Designing a minibinder against a BlaI/MecI/CopY family regulator

This site posed a problem of mixed chemistry: leucines, phenylalanines and methionines lay along helices crowded with acidic and basic side chains. A binder had to cover the oily surface while accommodating charges of both signs. The target was a BlaI/MecI/CopY family transcriptional regulator from Actinomycetes, possibly just one domain of it, and the binder was an 85-residue, three-helix miniprotein. The structures here were modeled, and every effect on binding is a prediction drawn from them.

Target sequence: MSSSVRPSALAGRYGPLELRVMECVWRDALPDVRTVHSVLVRHGSEVAYSTVKTIMERLVIKGELSREREGRRFVYAPVRTRAETEALVTRGAVDELLDRHGDLAVSFFVDRARQDPAQLARLRRMLREMEAEDGDG

Starting binder: PPEDTAREIVKIIPRMLDRILRRAERNGLSDEEIERAVERLVRRIERLMREDGISPDMREAFYGAIDLLVKAVISAVRRQRRRRR

In silico complex, binder last:
């Protein structure tokens, strides 16, 4: 199985350093800030410890990481797996396009809808029945 | 008002498309399989509108809205899946 990384779906959600931090947390079991910093430095990142700490705290505030106290330190877990996050980003992009194009689609239809309310009511009923049939198991 | 009803009607299509996309994600459908499922949905809507006696003028107006939404969804699916490859 290929181990190559495909980060492009996540680039819009995370900045480059944020993504490296998330990759570390997705891979490691409950790292603390020192562990994440050590991994990043080992892999060639020129980043201060305080910068990594700030990023991880910001990711907690943003709901991307959770943390728990373990003795004198915090350990961090991702709120979602990498795969779950990729699926969420894909869904968000599709939902955004549907919302945006929905308003435009209404504009093409609205003049006819105003001219013939009875036909509009028939169309609504047909579509509701069709949707209800598709929802039946 | 008619505008609110039209908005309601148009939103039914995205919900049905979303069901197709959720099934595609669960079952690992290819882009081509997704496109075929969307095309089947559109053909079913077209058939039912004729069978239920929706006027030709209303059908033509609604076809434009459906086409826009379907093209947007397929384009977004192709763009997102290329990124994940």

Each step made one or more swaps in the best binder so far, called the reference, and was compared with it.

With Glu8Arg, binding was expected to decrease sharply relative to the starting design. Glu8, in the binder's first helix, had formed salt bridges with target Arg124 and Arg128. The arginine variant could not be placed confidently on the target. The likely cause was repulsion, since a positive side chain now replaced the acid that had paired with those arginines.

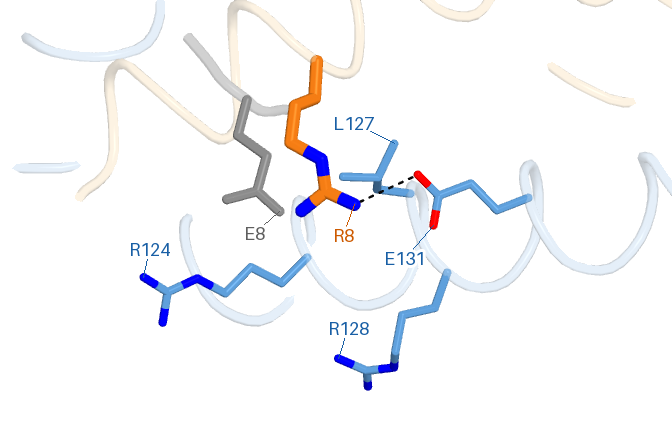
Glu8Arg near target Arg124, Leu127, Arg128 and Glu131, with the old side chain gray, the new one orange and target residues blue. Each close-up shows one of several predicted models, with close polar atoms joined by dashes; the text follows the consensus of the predictions, so the two can differ.

For the binder carrying Leu48Lys+Asp57Leu, predicted association was favored, and it became the reference. In the second helix, Lys48 lay against target Met126 and Met130 as leucine had, which lysine's long hydrocarbon stem allows. In the third, Leu57 still touched target Arg112 but gave up the aspartate's salt bridge. The contacts did not explain the gain, and neither swap was tested alone.

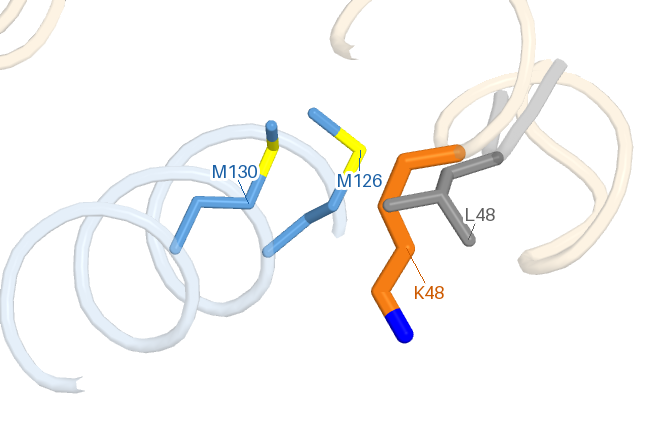
Leu48Lys with target Met126 and Met130.

Given Pro2Phe, modeled binding rose, and this swap was carried forward too. Pro2, at the start of the first helix, had touched target Ala113 and Arg114. Phenylalanine kept those contacts and reached target Val110, Gln115 and Leu120. The larger ring probably covered nonpolar surface beyond proline's reach, outweighing the loss of binder Glu3's salt bridge to target Arg114.

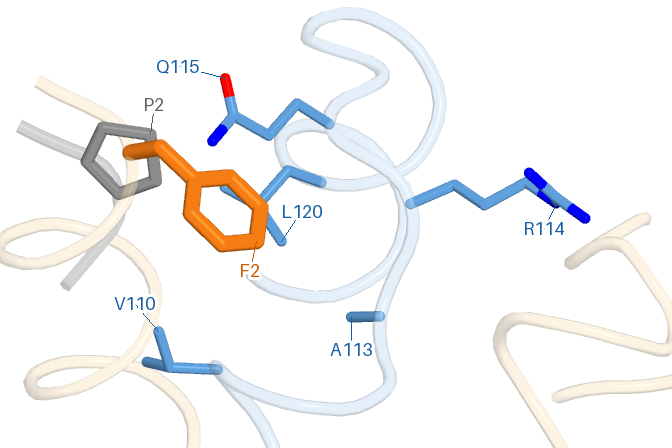
Pro2Phe with target Val110, Ala113, Arg114, Gln115 and Leu120.

Incorporating Pro14Lys was predicted to leave affinity about the same, so the reference stood. The lysine, in the first helix, kept proline's contact with target Leu98 and added a salt bridge to target Asp99. Exposed ion pairs often yield little, because both partners are already well solvated by water, and that may have applied here.

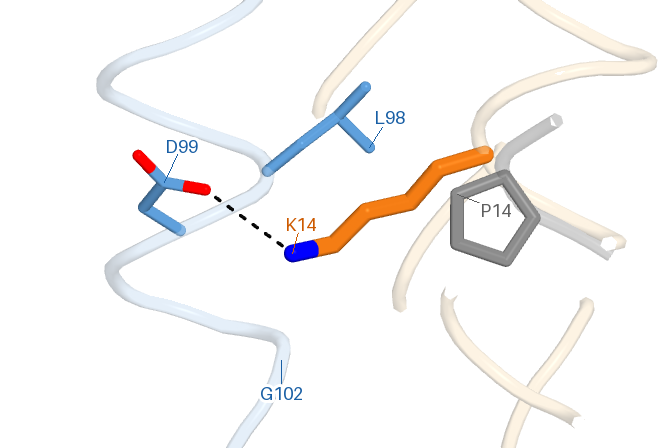
Pro14Lys with target Leu98, Asp99 and Gly102.

After Ile45Val+Met49Leu+Ala65Ile+Leu68Ile, computed affinity was much lower. In the second helix, Val45 still met target Met130, while Leu49 kept target Met126 but lost Leu123. In the third, Ile65 reached beyond target Ala105 to Phe109, and Ile68 lost leucine's hold on target Phe108. The whole binder shifted, suggesting that the reshaped hydrophobic face no longer fitted, though this step could not single out a swap.

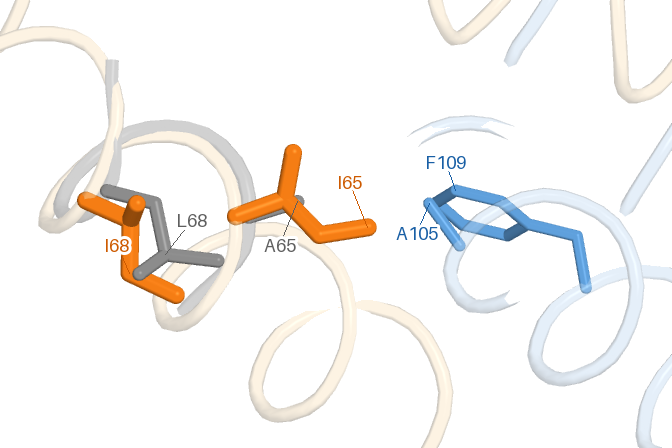
Ala65Ile and Leu68Ile with target Ala105 and Phe109, the old binder laid onto the new pose.

When Thr5Glu+Ile54Leu was introduced, the prediction was far looser binding. Glu5, in the first helix, kept threonine's contacts with target Leu120 and Arg124, added target Ala121 and formed a salt bridge with that arginine. Leu54, in the loop after the second helix, met target Arg122 and Leu123 as before. Binder Phe2 lost touch with target Gln115 and Leu120, but nothing at the swapped positions explained so large a loss.

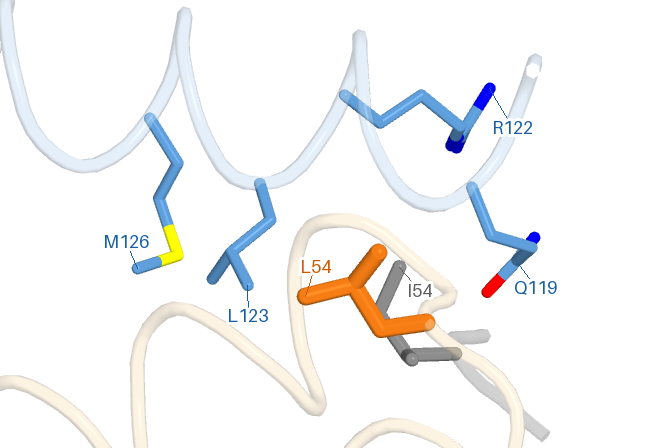
Ile54Leu with target Gln119, Arg122, Leu123 and Met126.

With Glu25Gln+Met58Phe, binding was expected to fall well below that of the reference. Gln25, in the first helix, lost the acid's salt bridge to target Arg91. Met58, in the third, had nestled among target Phe109, Gln119, Leu120 and Leu123, whereas phenylalanine lost Phe109 and Leu123 and touched target Arg112. A rigid ring may have fitted poorly where methionine could bend, although the lost charge pair could also have mattered.

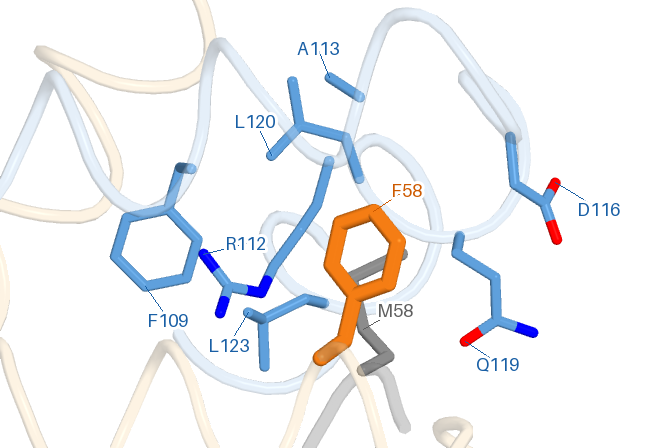
Met58Phe with target Phe109, Arg112, Ala113, Gln119, Leu120 and Leu123.

For the binder carrying Arg22Lys+Ala61Tyr+Gln80His+Arg84Lys, modeled association was strongly disfavored. Lys22, in the first helix, only grazed target Arg91, where arginine had rested. In the third helix, Tyr61 kept alanine's contacts with target Phe109 and Arg112 but lost Ala113. Near the binder's end, His80 settled against target Thr90, and Lys84 remained marginal. Crowding by tyrosine in an alanine-sized space was plausible, but was never tested separately.

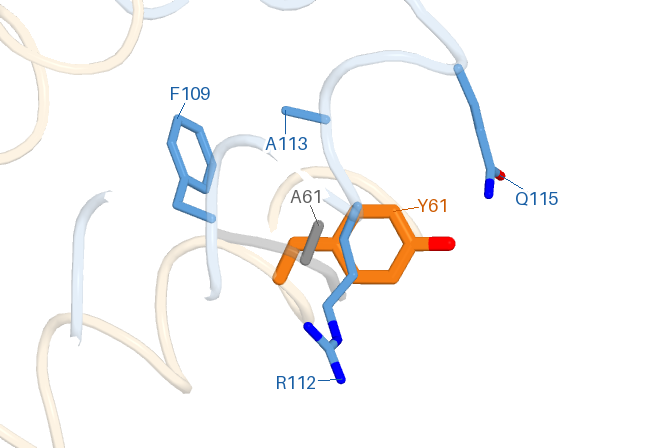
Ala61Tyr with target Phe109, Arg112, Ala113 and Gln115.

Given Glu8Gln+Arg19Ser, predicted binding dropped. Gln8 made hydrogen bonds to target Arg124 and Arg128 in place of the glutamate's salt bridges. Further along the first helix, Ser19 lost arginine's faint contact with target Asp134 and Gly135. That swap could have contributed, but together with Glu8Arg the result suggested that binder position 8 needed its negative charge.

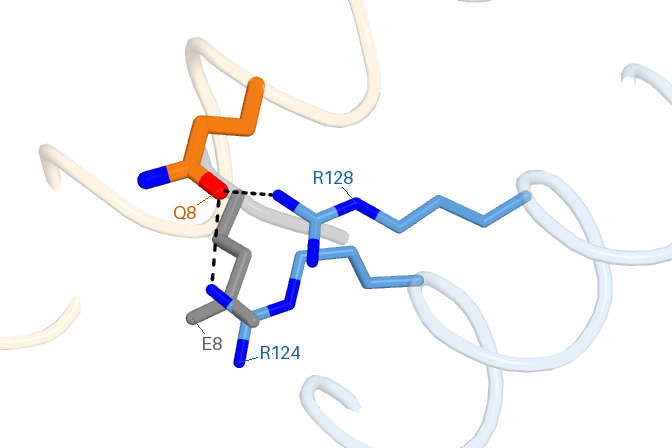
Glu8Gln with target Arg124 and Arg128.

Incorporating Ile54Leu alone was predicted to reduce affinity. The loop leucine retained target Arg122 and Leu123 and even added Gln119, so its contacts offered no explanation. Isoleucine branches closer to the backbone, and that shape may have supported the loop better. This swap could thus account for some of the earlier loss with Thr5Glu+Ile54Leu.

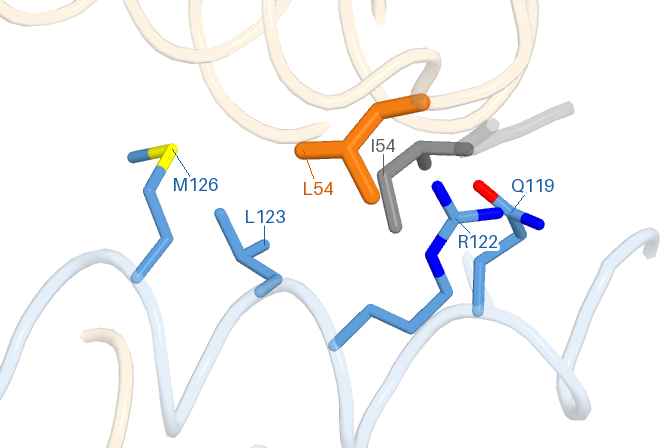
Ile54Leu with target Gln119, Arg122, Leu123 and Met126.

After Asp18Arg+Leu68Ile+Val73Phe+Ala76Glu, computed affinity was higher, and this design became the reference. Asp18, in the first helix, had paired with target Arg91 but sat close to the like-charged target Asp95. Arginine instead formed salt bridges with target Asp95 and Asp99, while still touching Leu98.

In the third helix, Ile68 met target His101 and Ala105 as well as Phe108. Phe73 covered target Val94 and Leu98, and Glu76 lay along target Ala93, Val94 and Leu97, where the smaller valine and alanine had hardly reached the surface. Better charge matching and fuller packing probably helped, but no swap was isolated. Leu68Ile had also appeared in a losing combination, so its value seemed to depend on its companions.

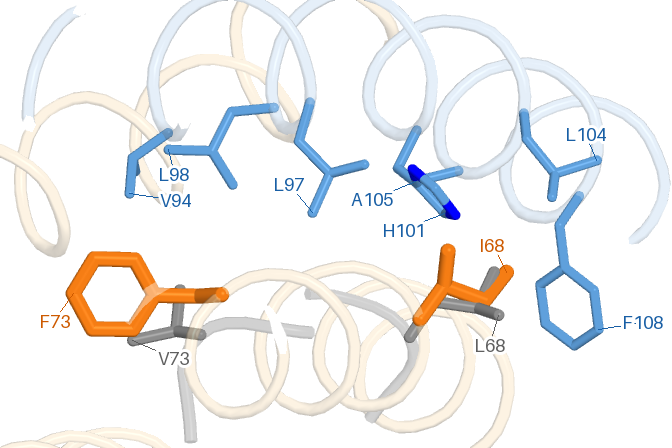
Leu68Ile and Val73Phe with target Val94, Leu97, Leu98, His101, Ala105 and Phe108.

When Pro14Lys+Asp52His was introduced, the prediction was steady binding, and the reference was kept. Lys14 again paired with target Asp99. At the end of the second helix, His52 preserved the backbone hydrogen bond to target Arg122, touched target Met126, and replaced an acid-to-acid approach with a hydrogen bond to target Glu129. These favorable-looking contacts brought no net gain, perhaps because they were exposed to solvent.

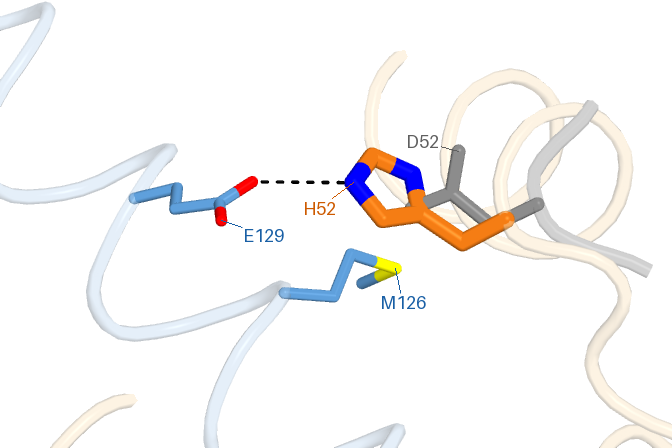
Asp52His with target Met126 and Glu129.

With Met49Leu, binding was expected to stay level. Leucine kept target Met126 and lost Leu123, as it had in the earlier combination. Binder position 49 apparently tolerated a shorter hydrophobic side chain, making this swap an unlikely sole cause of that combination's large loss.

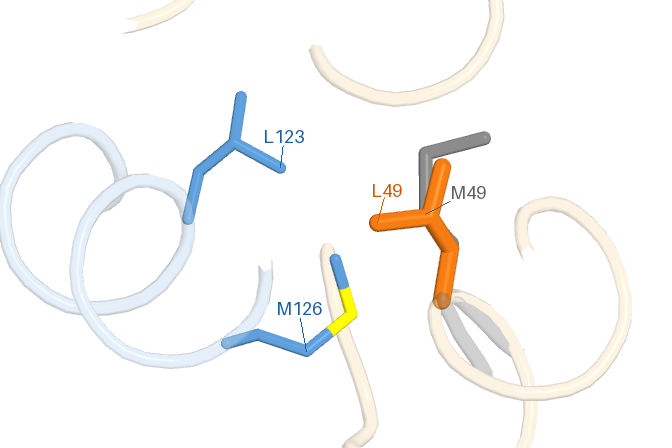
Met49Leu with target Leu123 and Met126.

For the binder carrying Met16Gln+Arg83Ala, predicted association was on par with the reference. Gln16, in the first helix, traded packing against target Met130 and Glu131 for a hydrogen bond to Glu131. Ala83, at the end of the third helix, lost arginine's hydrogen bond to the backbone of target Ser8 but kept the packing and backbone hydrogen bond with target Ala9. Neither original side chain seemed essential, unless the two effects canceled.

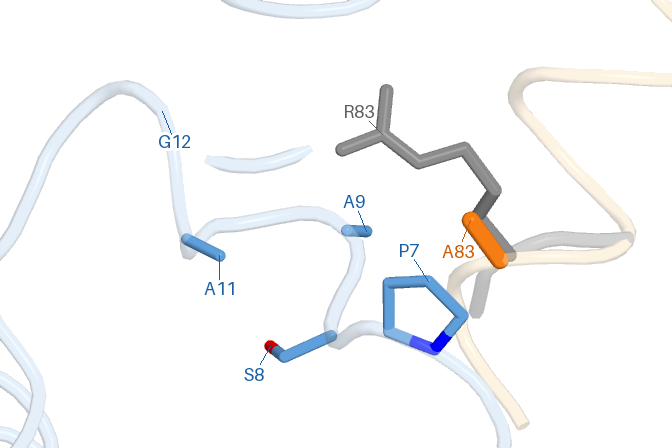
Arg83Ala with target Pro7, Ser8, Ala9, Ala11 and Gly12.

Given Asp52His alone, modeled binding stayed about level. Histidine again touched target Met126 and hydrogen-bonded to target Glu129, this time without the backbone bond to target Arg122. Both trials of this swap suggested that the aspartate's nearness to Glu129 had cost little.

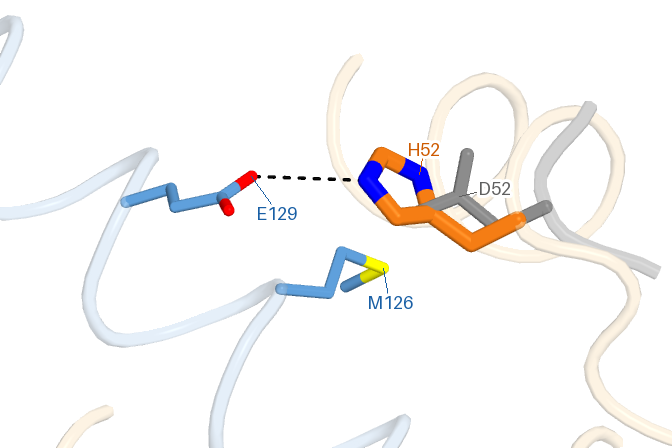
Asp52His with target Met126 and Glu129.

Incorporating Ala65Ile was predicted to reduce affinity. Isoleucine added target Phe109 to alanine's contact with target Ala105, but elsewhere binder Val10 lost Ala105 and binder Arg18 lost its salt bridge to target Asp99. The branched side chain probably wedged a closely packed region apart, which would also fit the loss in the earlier combination containing it.

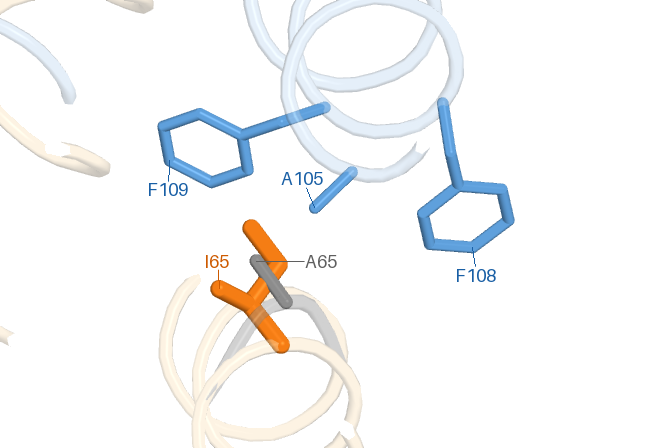
Ala65Ile with target Ala105, Phe108 and Phe109.

After Thr5Glu alone, computed affinity was about the same. Glutamate kept target Leu120 and Arg124 and added a salt bridge to Arg124, while binder Glu8 stopped packing against that arginine. The two acids may simply have shared one partner. Although the reference had since changed, this pointed toward Ile54Leu, or the pairing itself, as the source of the earlier loss.

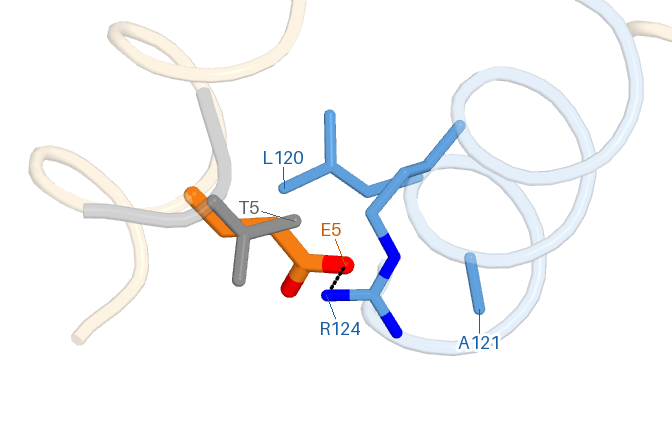
Thr5Glu with target Leu120, Ala121 and Arg124.

When Phe62Met was introduced, the prediction was steady binding. Methionine, in the third helix, held on to target Phe109 and Leu127 but lost Leu123. A sizable nonpolar side chain apparently sufficed here, even without a ring.

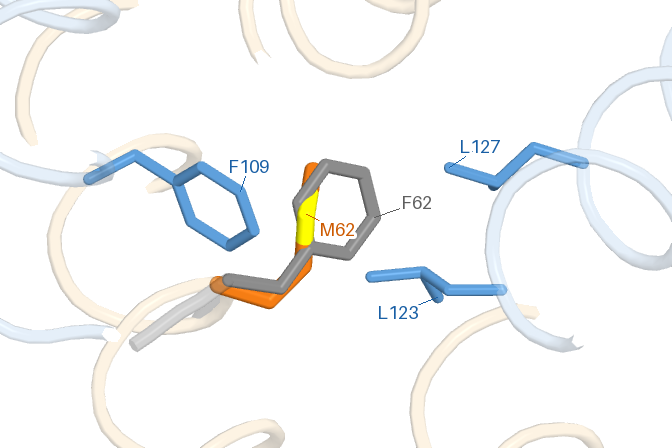
Phe62Met with target Phe109, Leu123 and Leu127.

The best design overall was therefore the reference from the eleventh step, carrying Pro2Phe+Asp18Arg+Leu48Lys+Asp57Leu+Leu68Ile+Val73Phe+Ala76Glu. It was predicted to bind far better than the start, with a confidently modeled interface.

Final binder: PFEDTAREIVKIIPRMLRRILRRAERNGLSDEEIERAVERLVRRIERKMREDGISPLMREAFYGAIDILVKAFISEVRRQRRRRR

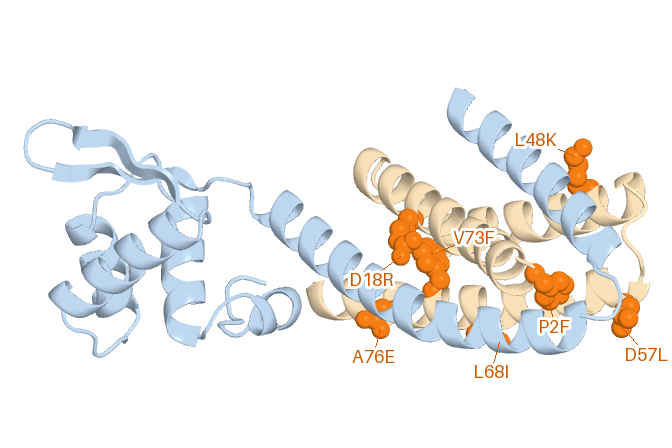
The whole final complex, with the target pale blue, the binder pale orange and side chains that differ from the start as orange spheres.

The predictions favored a broad hydrophobic face, with binder Ile9, Met58 and Phe62 against target Phe109, Leu120, Leu123 and Leu127, and methionine acceptable at position 62. They favored a large nonpolar residue at binder position 2, isoleucine over leucine at 54, and a small side chain at 65 and possibly 61. Among the charges, an acid at binder position 8, facing target Arg124 and Arg128, had the strongest support. Arg18 facing target Asp95 and Asp99, and the fuller coverage of target Val94 to Phe108 by binder Ile68, Phe73 and Glu76, were favored only as a group.

New polar contacts at binder positions 5, 14 and 52 brought no predicted benefit. The changes to avoid were a positive charge at binder position 8, branched bulk at 65 and leucine at 54, and, less certainly, aromatic rings at 58 or 61.